Substitutions in a nanobody against a Tox-PL protein

The target is a Tox-PL domain-containing protein from Chitinophaga fulva.

Target sequence: MEKGRAPSFLENYFGRKFTYNLTIDQIKGRVGKPGDLGIVISIRGGGSAHVFNIYNNRGIIQFLDAQTGKVANLKDNYKVFGLLRTN

Starting nanobody, numbered sequentially along the chain: QVQLVETGGGLVQAGGSLRLSCVASGGTFRIIAMGWFRQAPGKERDFVAGIRWSDGITYYQDSVKGRFTISRDNAKNTVYLQMNSLKPEDTAVYYCKALIRPLRGPPLVLFVWGRGTLVTVSS

Predicted starting complex, target first:
Amino acid sequence: MEKGRAPSFLENYFGRKFTYNLTIDQIKGRVGKPGDLGIVISIRGGGSAHVFNIYNNRGIIQFLDAQTGKVANLKDNYKVFGLLRTN
Amino acid sequence: QVQLVETGGGLVQAGGSLRLSCVASGGTFRIIAMGWFRQAPGKERDFVAGIRWSDGITYYQDSVKGRFTISRDNAKNTVYLQMNSLKPEDTAVYYCKALIRPLRGPPLVLFVWGRGTLVTVSS
């Protein structure tokens, strides 16, 4: 990752800003309608970031790994979570 | 599936130049950003240079500023890395990375890595 540049590239592309310091439950509440999409970023103390898609798939909320596009299992590492809604 | 293919690596004497290319292909997608990373033996993969696709703004690791230039060809989905004044410490496998949005299915955001191309700078 370009040491934190991915969040700014995504904000520029989508024309929206990440909201940081959210819990996972707060993030899920912000994609509460079927078809809602977003990007979740998890930032570690070392400055590295992990990027997930969040998608409300017909009422089932999925976190999808940005590397594989498949269902992800979020780690319990040190994290600051941010959300950018994409629709 | 989107694939990234790097070319242009090789062996070069210190002080020399190489130009790397990376082509993104496979499917229908939009590019958000592309960039270059490198990994020397026993080290983590480090950022080298990046380019924001919307406006072409460039970013460089400090150790390569003034020596390396990233550029792009939008029509060819291609990013380039011109490497001048090469030093032995630039020896690494160079990887292309793209941040993309596929146009089919849910409009997810994906990172894609290339396979890498070896650059060896001899003293």
């Amino acid at each position: 990752m370009e040491k934190g540049r991915a969040p700014s590239f995504l904000e520029n592309y989508f024309g929206r800003k990440f909201t940081y310091n959210l819990t996972i439950d707060q993030i899920k509440g912000r994609v509460g309608k079927p078809g809602d999409l977003g990007i979740v970023i998890s930032i570690r103390g070392g400055g590295s970031a992990h990027v997930f898609n969040i998608y409300n798939n017909r009422g089932i909320i999925q976190f999808l790994d940005a590397q594989t596009g498949k269902v992800a299992n979020l780690k319990d590492n040190y994290k600051v979570f941010g959300l950018l809604r994409t629709n | 599936q989107v694939q990234l293919v790097e070319t242009g690596g090789g062996l070069v004497q210190a002080g020399g130049s190489l130009r790397l290319s990376c082509v993104a292909s496979g499917g229908t997608f939009r590019i958000i950003a592309m960039g270059w990373f490198r990994q020397a033996p026993g080290k983590e993969r480090d950022f080298v240079a990046g380019i924001r696709w919307s406006d072409g703004i460039t970013y460089y690791q400090d150790s390569v500023k003034g020596r390396f230039t990233i550029s792009r060809d939008n029509a060819k989905n291609t990013v380039y890395l011109q490497m001048n004044s090469l030093k032995p410490e630039d020896t690494a496998v160079y990887y292309c990375k793209a941040l993309i949005r596929p146009l089919r299915g849910p409009p997810l955001v994906l990172f894609v890595w290339g396979r890498g191309t070896l650059v060896t700078v001899s003293s």

Every structure and binding outcome here comes from computation rather than experiment.

Round 1. Would changing the binder's Tyr59 to Asp and Lys97 to Tyr make a stronger or a weaker predicted binder? Tyr59 (CDR2) rests against target Arg5 and Phe9, while Lys97 (CDR3) grazes target Met1.

Result: Weaker, it seems, so the starting nanobody remains the working design. Asp59 forms a salt bridge with target Arg5 but leaves Phe9, which Tyr97 only brushes. The charge pair may not repay the lost aromatic packing.

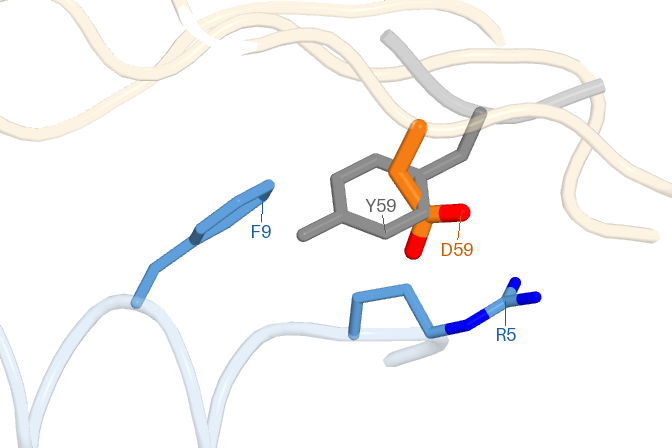
Tyr59 to Asp near target Arg5 and Phe9, with the old side chain gray, the new one orange and target residues blue. Throughout, dashed lines are the polar contacts of just the one model drawn; the description keeps to bonds found in a majority of the models.

Round 2. Does predicted binding survive Arg101 to Glu and Phe111 to Arg intact? In CDR3, Arg101 lies against target Tyr13 and Phe14. Phe111 nestles among target Val51, Ala66 and Gln67, with a backbone hydrogen bond to Ala66.

Result: No, it weakens greatly. Glu101 hydrogen-bonds to target Tyr13 but loses Phe14. Arg111 keeps the backbone bond but loses target Val51 and Gln67. Both new residues probably suit these largely nonpolar surfaces poorly.

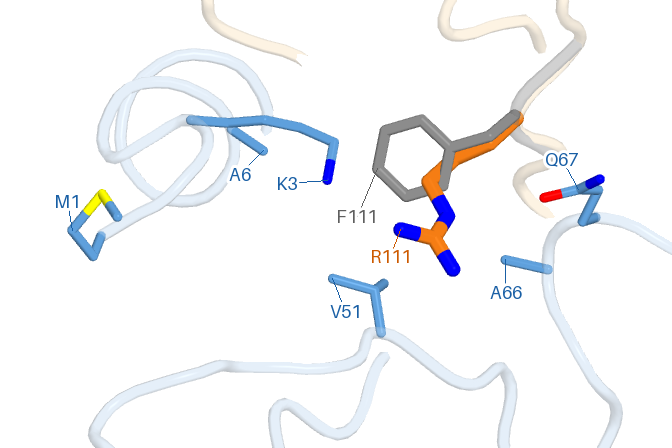
Phe111 to Arg, with target Val51, Ala66 and Gln67.

Round 3. If Ile32 to Asp and Gly50 to Lys were made, would predicted binding suffer? Ile32 (CDR1) touches target Phe9 and Tyr13; Gly50 (CDR2) has no lasting contact.

Result: Yes, it would. The binder shifts, Asp32 hydrogen-bonds to target Tyr13, and Lys50 reaches Phe9. Binder Ser54 loses its hydrogen bond to target Asn12. Placing charges against the aromatic face of this helix is a likely cost.

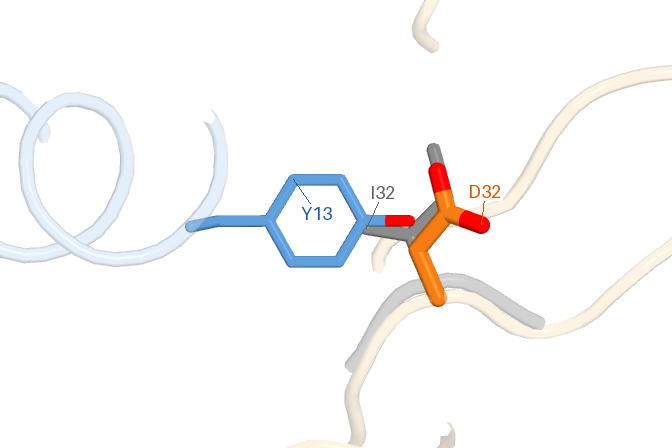
Ile32 to Asp beside target Tyr13, with the old binder overlaid on the new pose.

Round 4. With Arg52 to Lys and Tyr59 to Phe, is the binder expected to hold on as well as before? In CDR2, Arg52 contacts target Phe9 and Asn12, and Tyr59 contacts Arg5 and Phe9.

Result: No, it is predicted to hold on less well. The pose moves, Lys52 turns to target Tyr13, and Phe59 retains only Phe9. Although both substitutions are conservative, the flat guanidinium group or the hydroxyl may help seat CDR2.

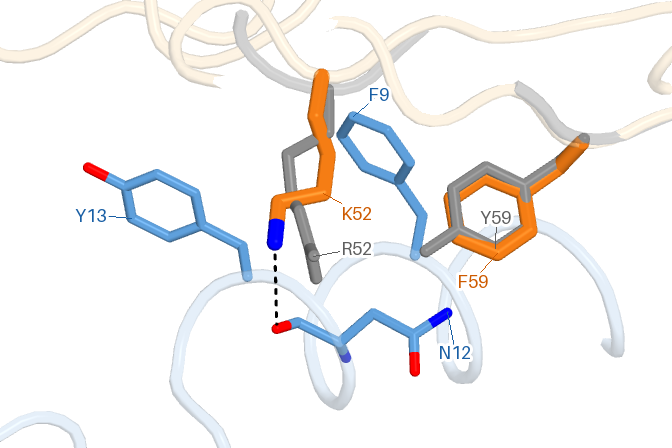
Arg52 to Lys and Tyr59 to Phe near target Phe9, Asn12 and Tyr13, with the old binder overlaid on the new pose.

Round 5. Do Ser54 to Trp and Phe111 to Tyr render the binder less effective in the prediction? Ser54 (CDR2) hydrogen-bonds to target Asn12, and Phe111 sits among target Val51, Ala66 and Gln67.

Result: Yes, much less effective. Trp54 leans on target Asn12 and Tyr13 without the hydrogen bond. Tyr111 keeps the same neighbors, so contacts say little about its part, though its hydroxyl may be awkward to bury.

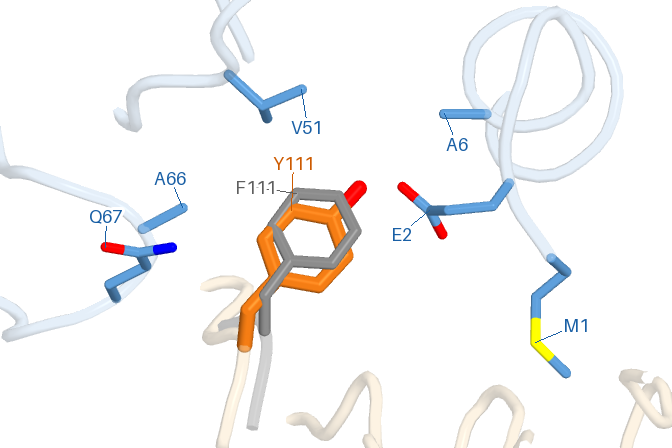
Phe111 to Tyr among target Val51, Ala66 and Gln67.

Round 6. Would Gly35 to Ser with Tyr59 to Glu give a stronger or a weaker candidate? Gly35 (CDR1) makes no steady contact, while Tyr59 covers target Arg5 and Phe9.

Result: Neither; predicted binding seems equivalent, and the working design stands. Glu59 forms a salt bridge with target Arg5, Ser35 skims Phe9, and binder Glu44 pairs with target Lys3. These gains may offset the lost ring.

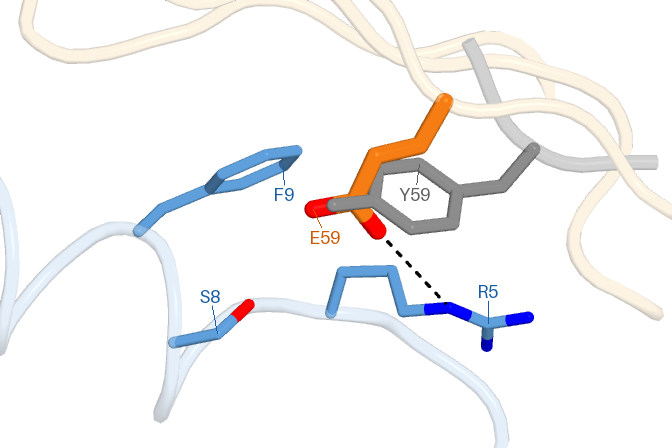
Tyr59 to Glu near target Arg5, Ser8 and Phe9.

Round 7. Does predicted binding survive Ile100 to Thr and Val109 to Ile intact? In CDR3, Ile100 has no regular target partner. Val109 fits against target Leu10, Phe14 and Ile39, and its backbone hydrogen-bonds to Asn53.

Result: Yes, about unchanged, so neither substitution is adopted. Thr100 stays clear of the target. Ile109 keeps valine's contacts and adds target Ala66, which binder Leu110 loses. The site apparently accepts either branched side chain.

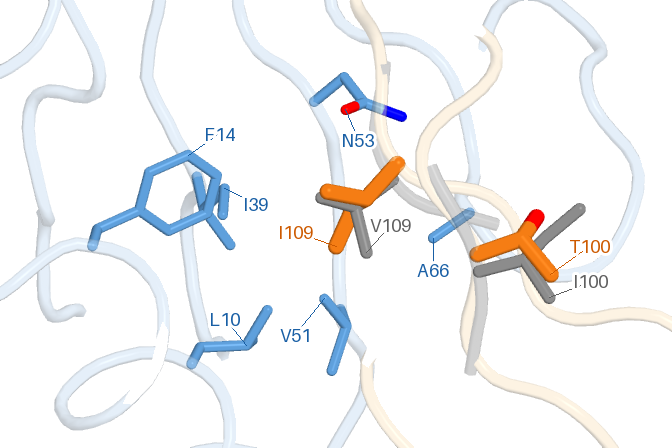
Val109 to Ile and Ile100 to Thr, with target Leu10, Phe14, Ile39 and Asn53.

Round 8. If Ile32 to Thr and Phe111 to Asn were made, would predicted binding suffer? Ile32 meets target Phe9 and Tyr13, and Phe111 meets Val51, Ala66 and Gln67.

Result: Yes, severely. The binder cannot be placed reliably, so its new contacts are unknown. Making two hydrophobic residues smaller and more polar plausibly removes too much packing at once.

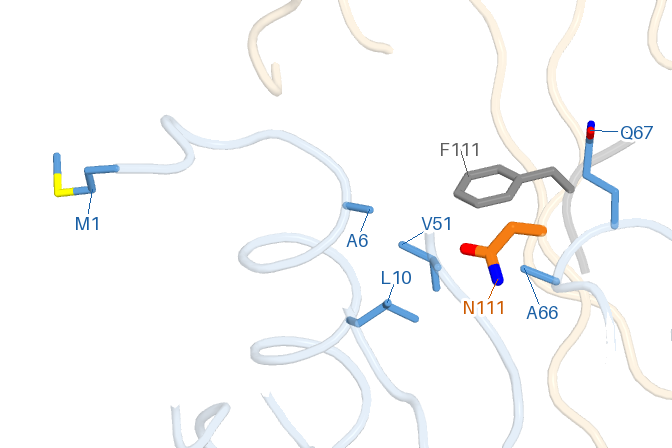
Phe111 to Asn, with target Val51, Ala66 and Gln67.

Round 9. With Leu108 to Phe and Val109 to Ile, is the binder expected to hold on as well as before? Leu108 (CDR3) touches target Asn53 and Leu64; Val109 touches Leu10, Phe14 and Ile39.

Result: Yes, and the predicted hold is better, making this the working design. Phe108 extends to target Leu37 and Tyr55, and Ile109 again reaches Ala66. Since Ile109 brought no gain in round 7, the broader ring at 108 is the likelier contributor, though it is not tested alone.

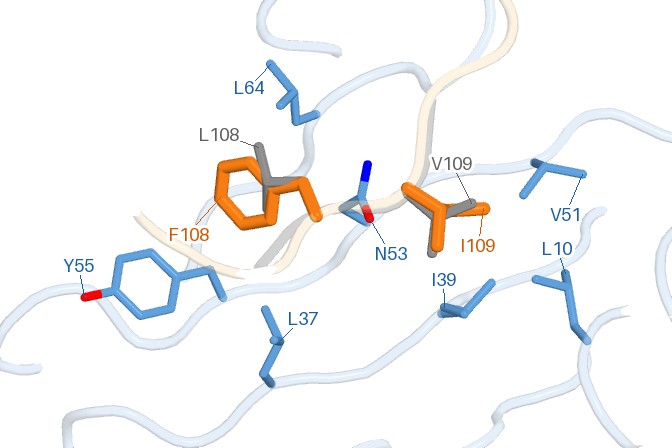
Val109 to Ile and Leu108 to Phe beside target Leu10, Leu37, Ile39, Asn53 and Tyr55.

Round 10. Do Leu99 to Phe and Phe111 to His render the binder less effective in the prediction? Leu99 (CDR3) contacts target Leu10. Phe111 now touches target Met1 as well as Val51, Ala66 and Gln67.

Result: Yes, far less effective. Phe99 trades target Leu10 for Ala6, and His111 loses Met1 and Val51 while keeping its backbone bond. The smaller, more polar ring probably fills this space poorly, and Phe99 may add to the harm.

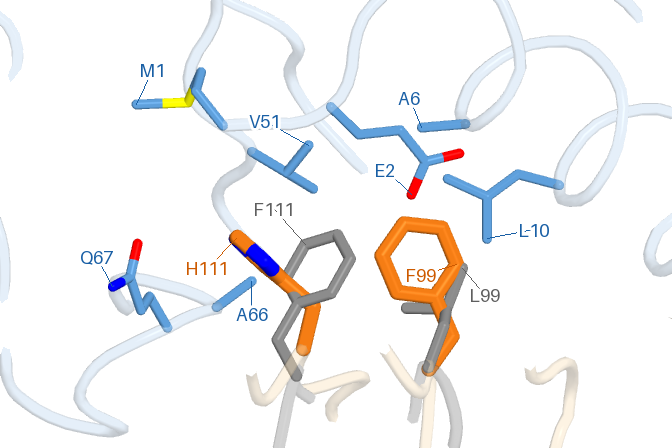
Phe111 to His and Leu99 to Phe near target Met1, Ala6, Leu10 and Val51.

Round 11. Would Arg101 to Pro with Ile109 to Val give a stronger or a weaker predicted binder? Arg101 lies along target Tyr13 and Phe14, and Ile109 contacts Leu10, Phe14, Ile39 and Ala66.

Result: Weaker, it seems. The binder repositions, Pro101 finds no lasting contact, and Val109 loses target Leu10 and Ala66. Valine served adequately earlier, which points toward proline's short reach or constrained backbone.

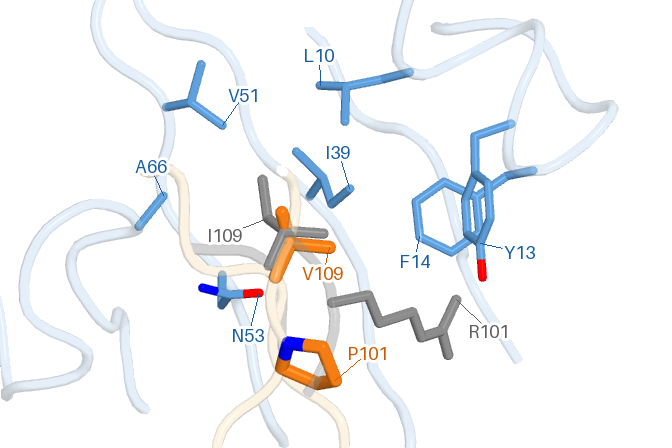
Ile109 to Val and Arg101 to Pro near target Leu10, Tyr13, Phe14 and Ile39.

Round 12. Does predicted binding survive Ile109 to Leu and Phe111 to Tyr intact? Ile109 sits among target Leu10, Phe14, Ile39 and Ala66, and Phe111 among Met1, Val51, Ala66 and Gln67.

Result: No, it weakens sharply. Leu109 loses target Leu10 and Ala66, while Tyr111 loses Met1 and Val51. Both backbone hydrogen bonds persist, suggesting that side-chain fit is the problem. Tyr111 has now accompanied a large drop with different partner substitutions.

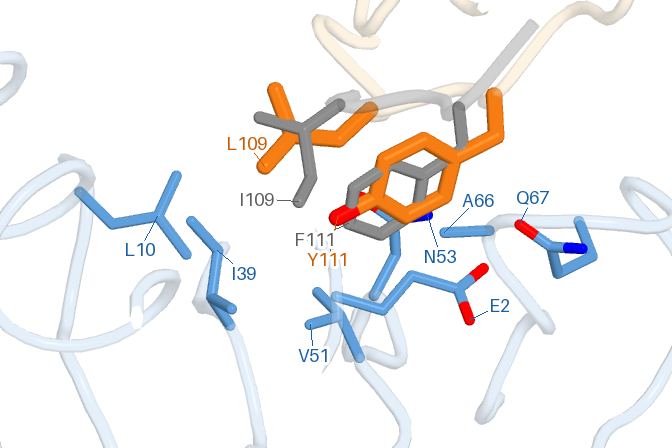
Ile109 to Leu and Phe111 to Tyr near target Leu10, Ile39, Val51 and Ala66.

Round 13. If Lys97 to Met and Phe108 to Ala were made, would predicted binding suffer? Lys97 now rests against target Met1, and Phe108 spans target Leu37, Asn53, Tyr55 and Leu64.

Result: Yes, badly. The pose changes and Met97 meets target Phe9. Ala108 only grazes target Asn53 and Leu64, so a methyl group is probably too little to cover this surface.

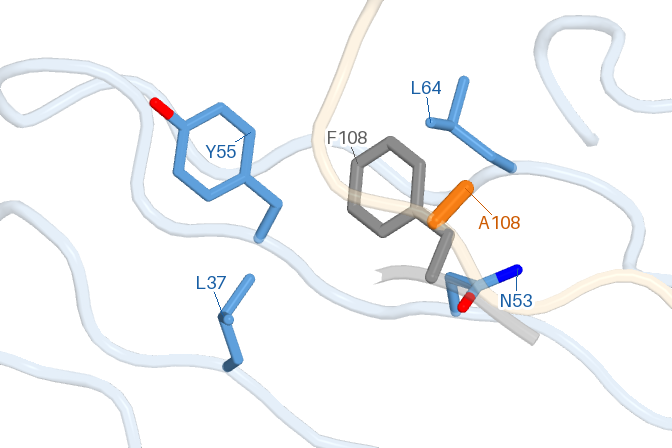
Phe108 to Ala beside target Leu37, Asn53, Tyr55 and Leu64.

Round 14. With Arg101 to Tyr and Gly105 to Arg, is the binder expected to hold on as well as before? Arg101 contacts target Tyr13 and Phe14; Gly105 (CDR3) has no steady partner.

Result: Yes, and the predicted hold improves, so both substitutions enter the working design. Tyr101 keeps the same target neighbors, Arg105 makes no lasting contact, and binder Phe111 gains target Ala6. A ring may suit the two aromatic neighbors, but an indirect effect of Arg105 is also possible.

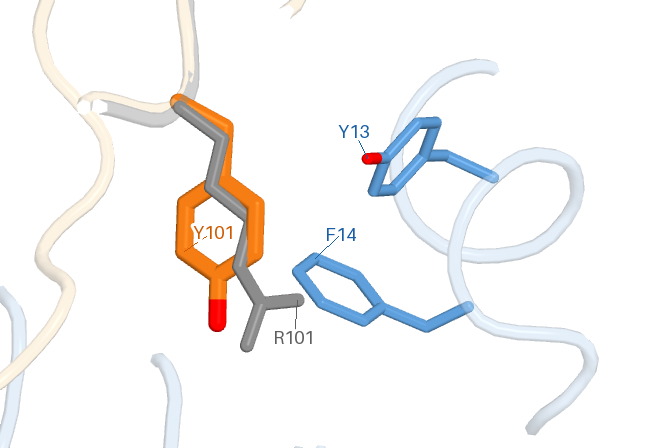
Arg101 to Tyr beside target Tyr13 and Phe14.

Round 15. Do Arg52 to Asn and Leu110 to Ala render the binder less effective in the prediction? Arg52 touches target Phe9 and Asn12, while Leu110 (CDR3) lightly brushes target Ala66, Gln67 and Gly69.

Result: Yes, much less effective. Asn52 keeps only target Phe9, and Ala110 just skims Ala66. Binder Asp55 gains a hydrogen bond to target Asn12, apparently too little to compensate for shortening both side chains.

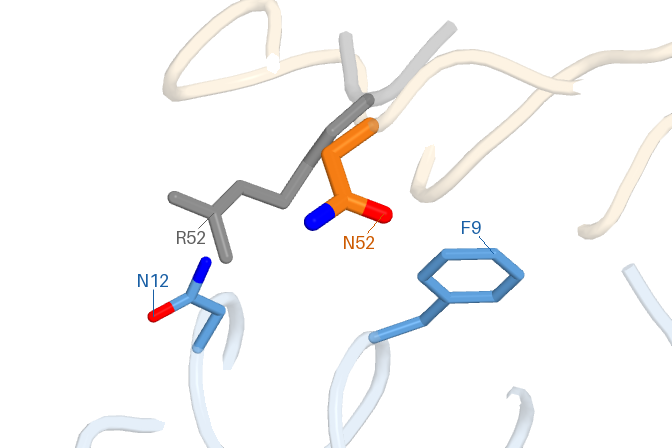
Arg52 to Asn near target Phe9 and Asn12.

Round 16. Would Ile57 to Thr with Pro102 to Asp give a stronger or a weaker predicted binder? Neither Ile57 (CDR2) nor Pro102 (CDR3) consistently touches the target.

Result: Stronger, it seems, and this becomes the working design. Neither new residue makes a steady contact. Binder Phe108 even loses target Leu37 and Tyr55, and Ile109 loses Ala66. The contacts do not explain the gain; altered loop shape is one possibility.

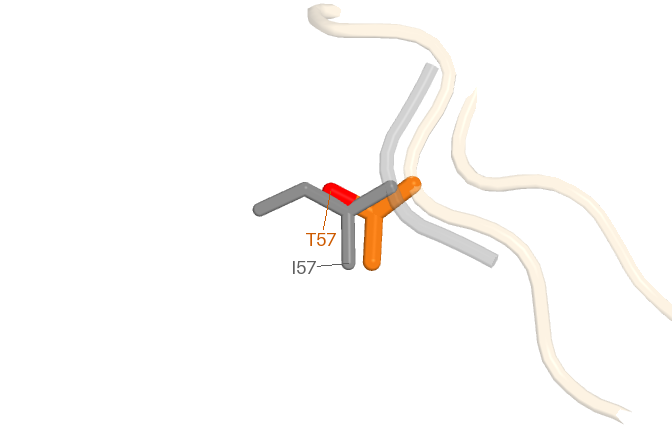
Ile57 to Thr, with no target residue close enough to draw.

Round 17. Does predicted binding survive Ile32 to Ser and Ser54 to Thr intact? Ile32 lies against target Phe9 and Tyr13, and Ser54 hydrogen-bonds to target Asn12.

Result: No, it weakens markedly. Thr54 preserves the hydrogen bond and adds target Tyr13, whereas Ser32 loses Phe9. Together with rounds 3 and 8, this suggests that position 32 needs hydrophobic bulk.

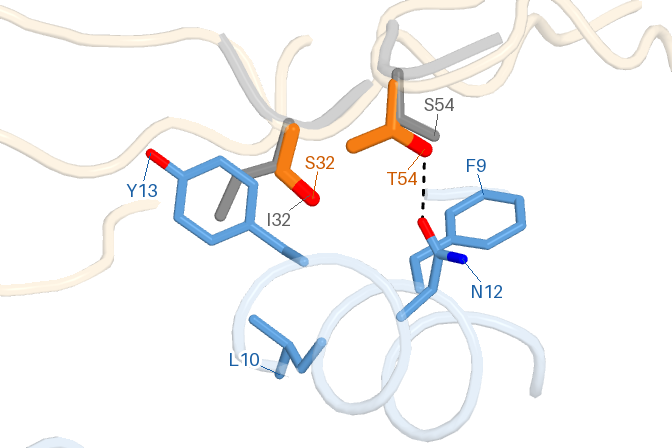
Ile32 to Ser and Ser54 to Thr near target Phe9, Asn12 and Tyr13.

Round 18. If Tyr101 to Arg and Ile109 to Val were made, would predicted binding suffer? Tyr101 contacts target Tyr13 and Phe14, and Ile109 contacts Leu10, Phe14 and Ile39.

Result: No, it would hold about steady, and the working design is kept. Arg101 retains both aromatic neighbors. Val109 loses target Leu10, while binder Phe108 regains target Leu37 and Tyr55. Tyr101 and Ile109 therefore seem dispensable here, which cautions against crediting them for earlier gains.

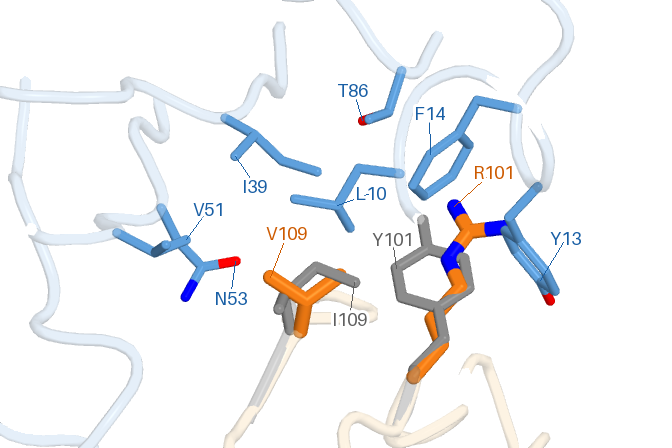
Ile109 to Val and Tyr101 to Arg near target Leu10, Tyr13, Phe14 and Ile39.

Round 19. With Ala33 to Asn and Gly35 to Tyr, is the binder expected to hold on as well as before? In CDR1, Ala33 touches target Met1 and Phe9, while Gly35 has no regular contact.

Result: No, the predicted hold is far poorer. Both new residues touch target Phe9, but Met1 loses contact with binder positions 33, 37 and 97. The added bulk probably crowds out the target's N-terminus.

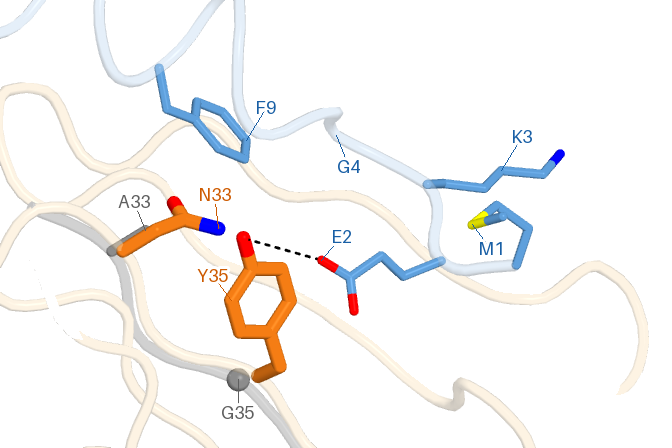
Ala33 to Asn and Gly35 to Tyr near target Met1, Glu2 and Phe9.

The best design overall comes from round 16 and carries Thr57, Tyr101, Asp102, Arg105, Phe108 and Ile109. Its modelled interface is confident, and its predicted binding is far better than the starting nanobody's.

Final sequence: QVQLVETGGGLVQAGGSLRLSCVASGGTFRIIAMGWFRQAPGKERDFVAGIRWSDGTTYYQDSVKGRFTISRDNAKNTVYLQMNSLKPEDTAVYYCKALIYDLRRPPFILFVWGRGTLVTVSS

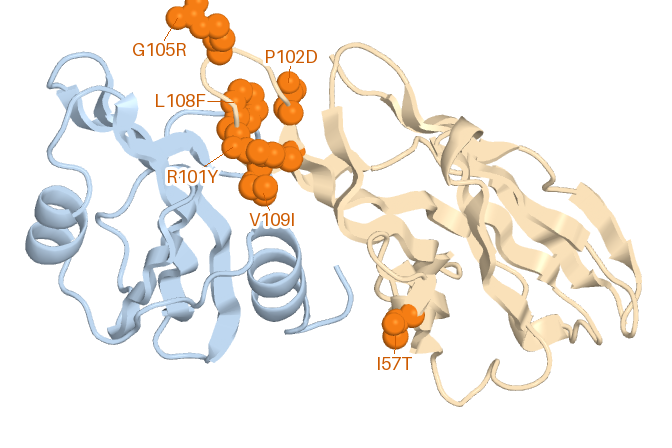
The final complex, with the target pale blue, the binder pale orange and side chains that differ from the start as orange spheres.

Against this target, the predictions favor a hydrophobic end to CDR3, held by backbone hydrogen bonds from binder position 109 to target Asn53 and from 111 to target Ala66. They favor Phe at 111, where every replacement accompanies a large drop, Ile or Val at 109, and a large side chain such as Phe at 108.

Along the helical surface formed by target Phe9, Asn12, Tyr13 and Phe14, they favor hydrophobic Ile32, long Arg52, hydrogen-bonding Ser54, and Tyr or Arg at 101. Tyr59 suits target Arg5 and Phe9, although Glu is tolerated there alongside Ser35. Thr57, Asp102 and Arg105 accompany gains without a clear contact role.

The predictions argue against polar or charged replacements at binder positions 32 and 111, Glu or Pro at 101, Ala at 108, and added bulk at 33 and 35. Because substitutions come in pairs, these single-position preferences remain inferences.